Substitutions in a minibinder against a PhiE125 gp8 family phage protein

A lone tryptophan marks the largely helical site studied here on the target, a PhiE125 gp8 family phage protein. All structures and effects described below came from computation, not from experiment.

Target sequence: MAVTITQNEIAPDQFPEIAPYPHRHVDDLLPEEAALSHMVIWQRIEQYIAYRFVPRTVVWHVEGEGHWTPPLAPATITAALVWENGGWSETTLPAGPYGYCLPGDGPYKITATVGEEGATVPEDVHEAYRRLHEYFRGVAEQFKADAALRSFDGDDIAPNWTARALQLSGAADLLRPYRRV

Starting binder, 75 residues: SKEERREAFKKLLEIVKEINEEKPKSTSEFAKKLKERVKERLPEGIRKENPRLGYYMFLYIQLFQLELANRQLNQ

Predicted structure:
Amino acid sequence: MAVTITQNEIAPDQFPEIAPYPHRHVDDLLPEEAALSHMVIWQRIEQYIAYRFVPRTVVWHVEGEGHWTPPLAPATITAALVWENGGWSETTLPAGPYGYCLPGDGPYKITATVGEEGATVPEDVHEAYRRLHEYFRGVAEQFKADAALRSFDGDDIAPNWTARALQLSGAADLLRPYRRV
Amino acid sequence: SKEERREAFKKLLEIVKEINEEKPKSTSEFAKKLKERVKERLPEGIRKENPRLGYYMFLYIQLFQLELANRQLNQ
């Protein structure tokens, strides 16, 4: 069975627009401020799941013979290289029942487009975005200028906060089916 | 006041870009540099008039953490 050794994913410039829950009072945000929040929410979702709803280029390094499934979906292979005789040579990846069946140990350098233009965001991913957005609205109320400066003491806040955001918002439960191809 | 908020956000973005060019090795290093430079370049009066500034700093720290994690997977 082949093993993915590295993944290099080129972040897209834009993400799908998801309407947040309606509120009686319109937030008075500059476009730049709203775009930052939108980017963070989508990148947290994409880091948690294996599916992509906007096209981007991904490069994988893979080693081993046999079955290989791209770690992200939907993937369209655009180039494949195999290391042989001290250099990279073009190759093709034989199809298999669950992806590809690699003919030798490699290593391989596989380039793909992951995601499709105009893809529909599934309803539960749509809802997960909305829940994360609501969670961050509540957090923003807690991060008044003085309080936020006192709370920045390095990595402890950011790592724990990332994991807890998905759980505390309820987004993780909605996203769990999308964690595997 | 919107002009002051836009200017504060612009200064925050400039600081973030400078720190990213220095290639910090950890989220803690990024956060420390960000906090120090915001205090240096954004006087307390400006910070008081922009109550969401700390939240935007937190969002940039999250963005750095996510990008750092992605680089580590790509190694």

The binder's fourth helix laid Tyr55, Phe58, Leu59 and Leu63 against a mostly nonpolar target surface that included Leu36, Val40, Phe136 and Phe143. Its first helix brought Lys2, Arg5 and Phe9 to the target's acidic stretch from Asp28 to Glu33. This sequence was the first working design, the one each variant was built on and compared with until replaced.

Under Y55D+L63I+Q65E, interaction with the target was predicted to be strongly disfavoured. Binder Tyr55 had rested against target Phe136, Val139, Ala140 and Phe143, and binder Leu63 against target Met39 and Val40, while binder Gln65 had no steady partner. The variant could not be placed reliably, and no single substitution could be blamed.

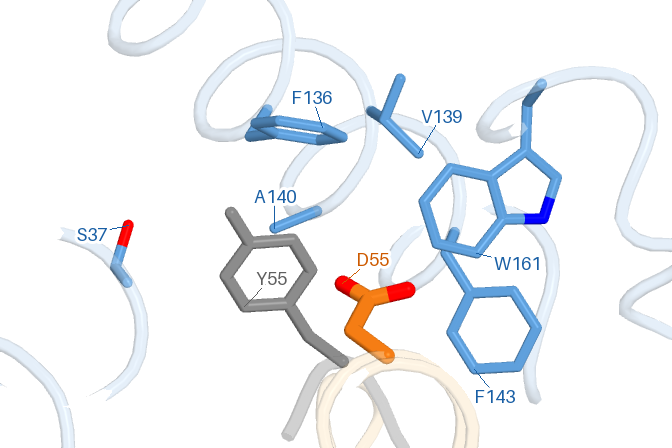
Y55D near target Phe136, Val139 and Phe143, with the old side chain gray, the new one orange and target residues blue. These views use one predicted model apiece and draw its polar contacts as dashes; the text goes by what most predictions agree on, which may be fewer bonds.

The F9H+K35M variant, modelled with the target, seemed a weaker binder. Binder His9 kept the phenylalanine's contacts with target Glu32 and Glu33 but missed Leu36. In the binder's second helix, Met35 still touched target Phe152 but lacked the lysine's salt bridge to target Asp153 and its hydrogen bonds to the target backbone. Either substitution could have been responsible.

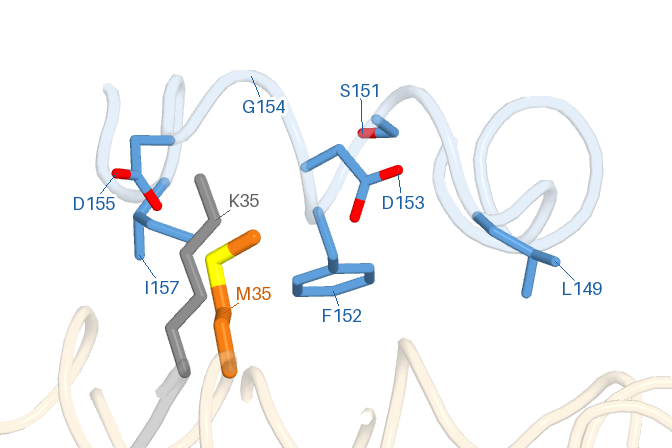
K35M near target Leu149, Phe152 and Asp153.

Within the binder, F9V+A69V+N70E decreased the predicted affinity. The short Val9 made no steady contact. On the fourth helix, Val69 packed against target Gln47, but Glu70 brought a negative charge close to target Glu9. Lost packing and charge repulsion were both plausible causes.

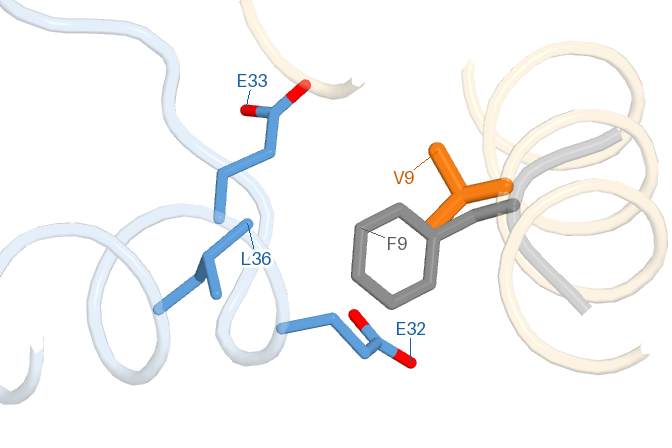
F9V near target Glu32, Glu33 and Leu36.

With Y55D alone, the complex was expected to form far less readily. Again no reliable arrangement emerged, so this substitution sufficed to disrupt the modelled interface. The likely reason was that a small, charged carboxylate gives up water at great cost and gains little from the nonpolar patch the tyrosine ring had covered.

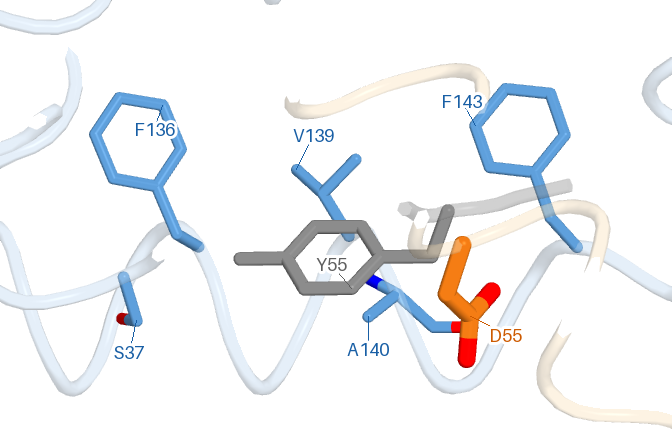
Y55D near target Phe136, Val139, Ala140 and Phe143.

In P51L+Q75N, the computed interaction was weakened. Pro51, in the loop before the binder's fourth helix, had shared a backbone hydrogen bond with target Ala145; leucine instead leaned on target Lys144. Binder Tyr55 also lost target Val139 and Phe143, while the binder's last residue only grazed target Thr6 in either form. A shifted loop may have disturbed the helix, although the substitutions were not separated.

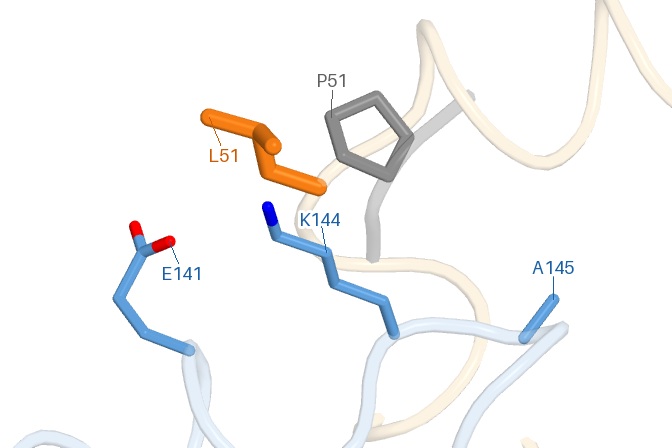
P51L near target Glu141, Lys144 and Ala145.

For A31L+L59K, the predicted verdict was a loss. Leu31, on the binder's second helix, gained contact with target Phe152. Binder Lys59 stayed against target Leu36 and Val40 but left Ser37, and binder Gln62 lost its hydrogen bond to target Arg44. A charge among nonpolar neighbours may have outweighed the added packing.

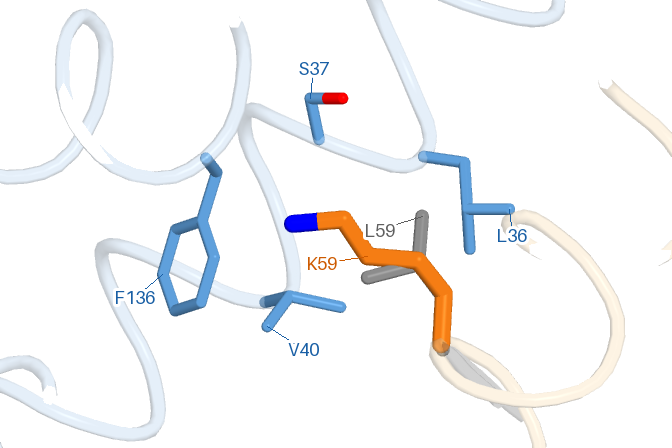
L59K near target Leu36, Ser37, Val40 and Phe136.

Under L63F, the modelled interaction was strongly disfavoured. The ring kept the leucine's contacts with target Met39 and Val40 and added Leu36 and Gln43. Elsewhere, however, binder Tyr55 lost target Val139 and Phe143, and binder Arg52 approached the like-charged target Arg137. The extra bulk probably shifted the helix, a reminder that more contacts need not mean a better fit.

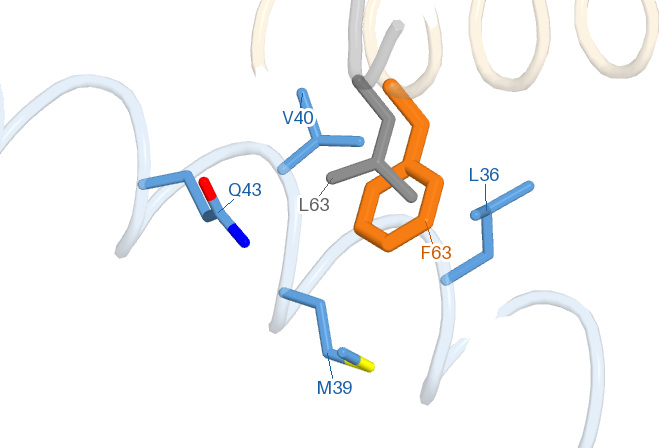
L63F near target Leu36, Met39, Val40 and Gln43.

Modelled in the complex, Y55H seemed about as good a binder as the working design. Of the tyrosine's partners, histidine kept only target Ala140. Binder Gln62 lost its bond to target Arg44, while binder Arg5 gained a salt bridge to target Asp28 and binder Ala31 met target Ile157. Those gains may have compensated, and a mostly neutral ring was apparently acceptable where aspartate was not.

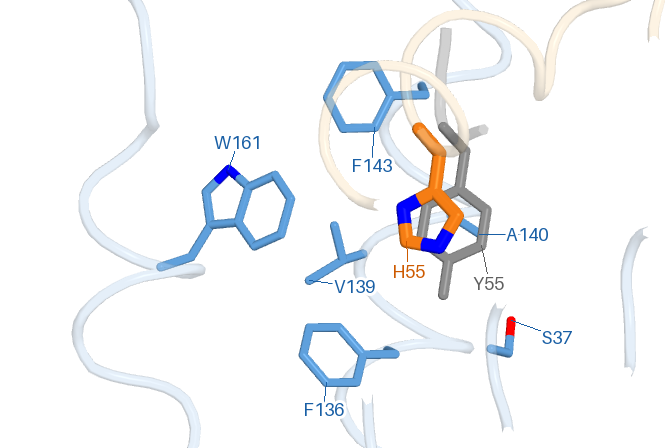
Y55H near target Phe136, Val139, Ala140 and Phe143.

The F9Y substitution left predicted affinity essentially unaltered. Binder Tyr9 kept target Glu33 but lost Glu32 and Leu36, the latter now touched by binder Leu63. The salt bridge from binder Lys35 to target Asp153 also went, suggesting that it was dispensable. The starting sequence remained the working design.

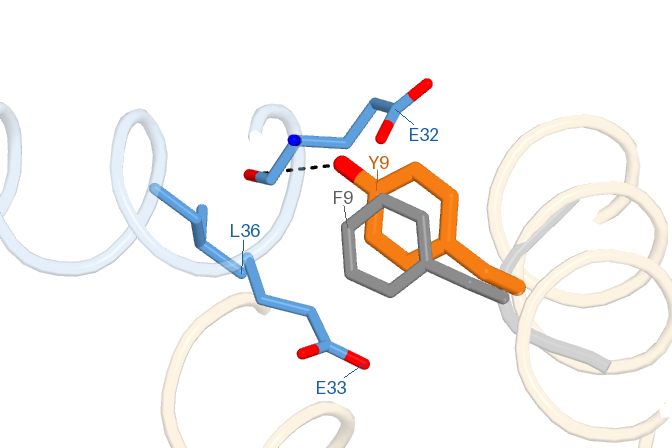
F9Y near target Glu32, Glu33 and Leu36.

When the binder underwent N50L+P51G+N74S, its complex was predicted to form more readily. Leu50, ending the third helix, had no steady contact where asparagine had brushed target Ala145. Gly51 gave up the backbone bond to that alanine, and Ser74, ending the fourth helix, gave up a hydrogen bond to target Asn8. Binder Arg52 gained packing against target Ala140, but the contacts did not really explain the improvement. All three substitutions entered the working design.

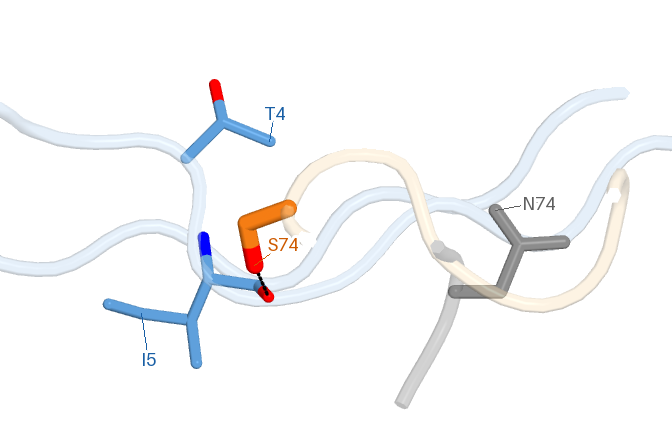
N74S near target Thr4 and Ile5, with the old binder laid onto the new pose.

In R5I, the modelled interaction was greatly weakened. Isoleucine still lay against target Leu30, but lost the arginine's salt bridge to target Glu33 and its hydrogen bond to the backbone of target Asp28. Binder Lys2 also lost its salt bridge to that aspartate. Nonpolar packing alone seemed a poor match for this acidic stretch.

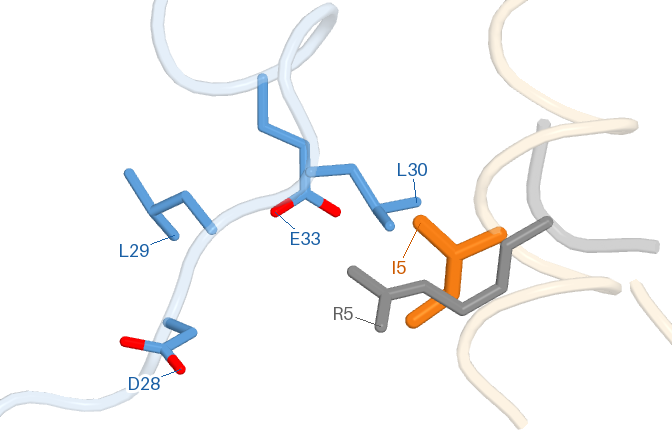
R5I near target Asp28, Leu30 and Glu33.

For R5K, the computed verdict was neutral. Lysine also lacked the backbone hydrogen bond, yet kept both the contact with target Leu30 and the salt bridge to target Glu33. Set beside isoleucine, this pointed to positive charge as the important feature. The working design retained arginine.

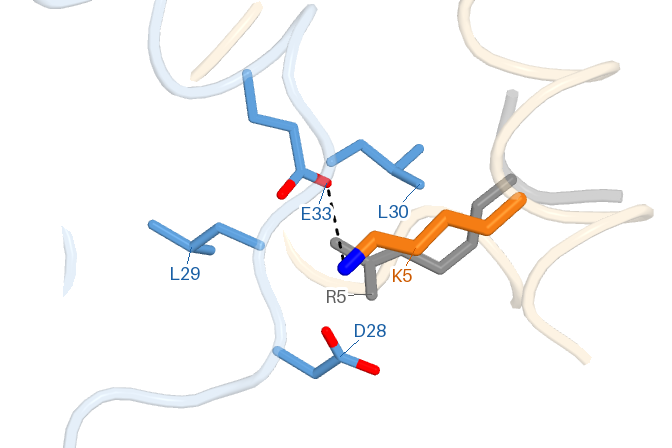
R5K near target Asp28, Leu30 and Glu33.

Under K35Q+L59V+Y60H, binding was predicted to be strongly disfavoured. Binder Gln35 lost the salt bridge to target Asp153, though it hydrogen-bonded to the backbone of target Leu149. Binder Val59 still met target Leu36 and Val40, and binder His60, like the tyrosine before it, met target Leu36. Binder Lys2, Arg52 and Tyr55 all lost contacts, so smaller side chains may have reseated the binder, but the cause was not isolated.

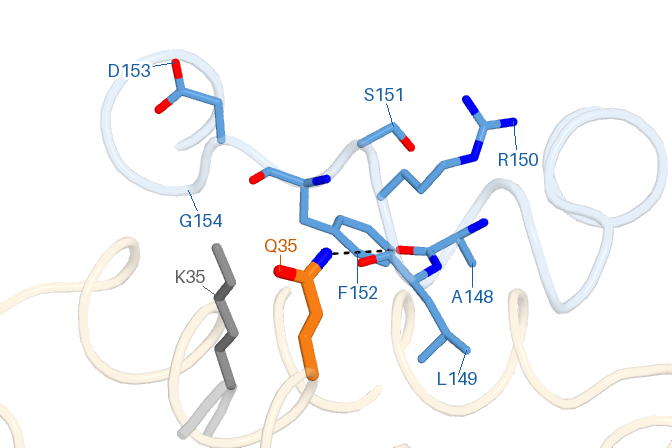
K35Q near target Leu149, Phe152 and Asp153.

The R52N+Q72I variant seemed a stronger binder in the model. In the binder's loop, Arg52 had lain against target Ala140 and Lys144, placing positive charges close together. Asparagine removed that pairing and hydrogen-bonded to the backbone of target Ala140. Binder Ile72, late in the fourth helix, had no steady contact where glutamine had skimmed target Gln7. The loop offered the readier explanation, but the substitutions were tested only together, and both were carried forward.

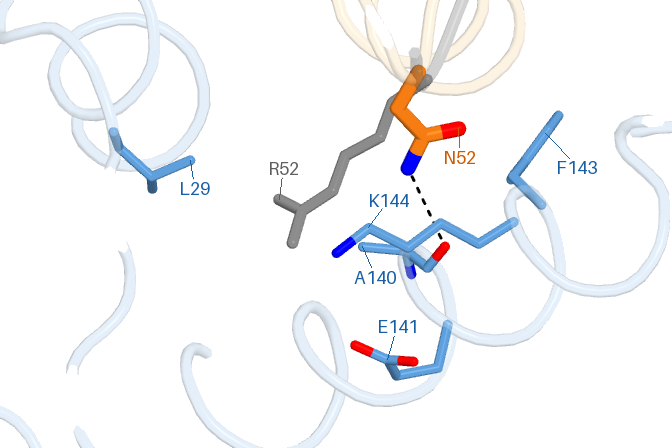
R52N near target Ala140, Glu141 and Lys144.

Within the binder, Y55F increased the predicted affinity. Phenylalanine kept target Val139, Ala140 and Phe143 and also reached Phe136, which the tyrosine no longer touched in the working design. Removing the hydroxyl probably let the ring settle into the nonpolar patch without burying a polar group. Phe55 joined the working design.

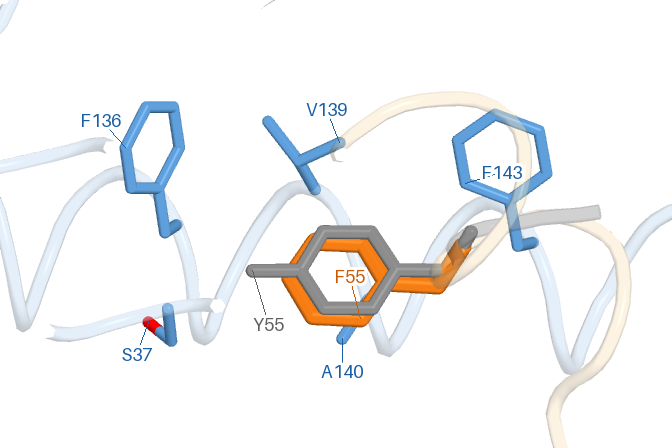
Y55F near target Phe136, Val139, Ala140 and Phe143.

With L59H, the complex was expected to form far less readily. Histidine kept target Leu36 and Val40 and exchanged Ser37 for Phe136. Binder Asn52 lost its bond to target Ala140, and binder Leu73 and Ser74 lost their backbone bonds to target Gln7. A polar ring in this nonpolar seat apparently unsettled both ends of the fourth helix.

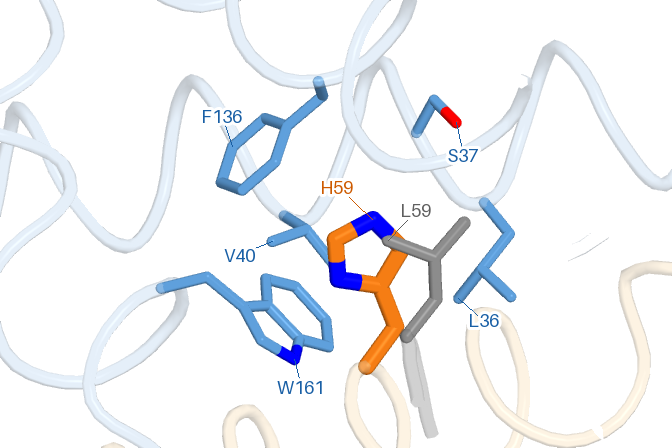
L59H near target Leu36, Ser37, Val40 and Phe136.

In R5K+Q65G+N70A, the predicted interaction was greatly weakened, and no dependable placement was found. Binder Gln65 had only brushed target Arg44 and Thr162, and binder Asn70 target Gln7, so their contacts explained little. Since R5K had been tolerated in an earlier design, one possibility was that glycine, a poor helix former, destabilized the fourth helix.

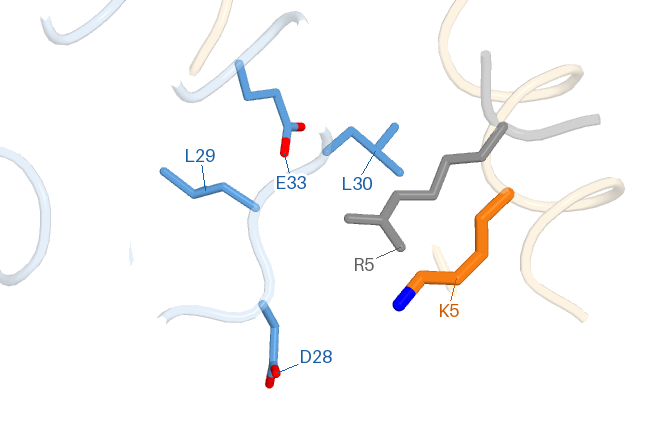
R5K near target Asp28, Leu29, Leu30 and Glu33.

For Y56N, the predicted verdict was neutral. On the binder's fourth helix, Asn56 kept the tyrosine's hydrogen bond to target Glu33 but lost its packing against target Leu36, and binder Asn52 switched its hydrogen bond from target Ala140 to Glu33. The polar contact may have mattered more than the ring. The substitution was not adopted.

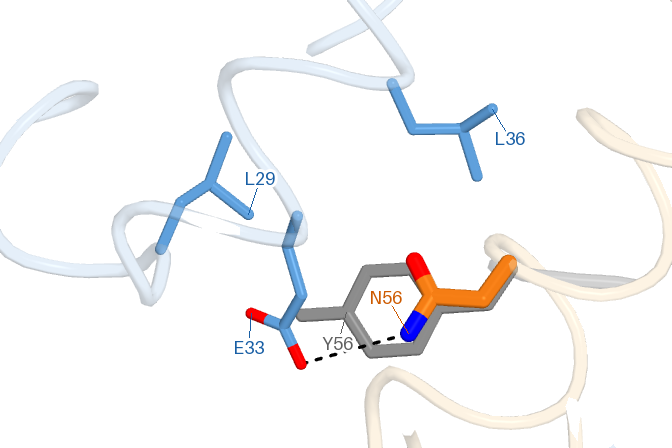
Y56N near target Leu29, Glu33 and Leu36.

The best design overall carried N50L+P51G+R52N+Y55F+Q72I+N74S. It was predicted to bind far better than the starting binder, with a confidently modelled interface.

Final sequence: SKEERREAFKKLLEIVKEINEEKPKSTSEFAKKLKERVKERLPEGIRKELGNLGFYMFLYIQLFQLELANRILSQ

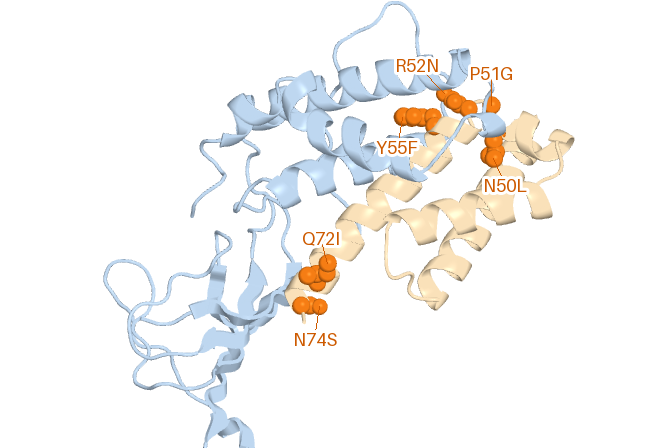
The whole final complex, with the target pale blue, the binder pale orange and side chains that differ from the start as orange spheres.

The predictions favoured a binder whose fourth helix carried the interface with well-fitted nonpolar side chains: phenylalanine at 55 against target Phe136, Val139, Ala140 and Phe143, and leucines at 59 and 63 against target Leu36 and Val40. Binder Met57, Phe58, Ile61 and Leu66 extended this surface but were never varied. Toward target Glu33, the predictions favoured a positive charge at binder position 5, and accepted phenylalanine or tyrosine at 9 and a hydrogen-bonding tyrosine or asparagine at 56. A binder loop with Gly51 and a neutral Asn52 beside target Lys144 was also favoured, though only alongside other substitutions.

The clearest things to avoid in the binder, by these predictions, were aspartate at 55, histidine at 59, a bulky ring at 63 and loss of the charge at 5. Lysine or valine at 59, smaller residues at 9 and glycine within the fourth helix were suspect too, on the less certain evidence of combined substitutions.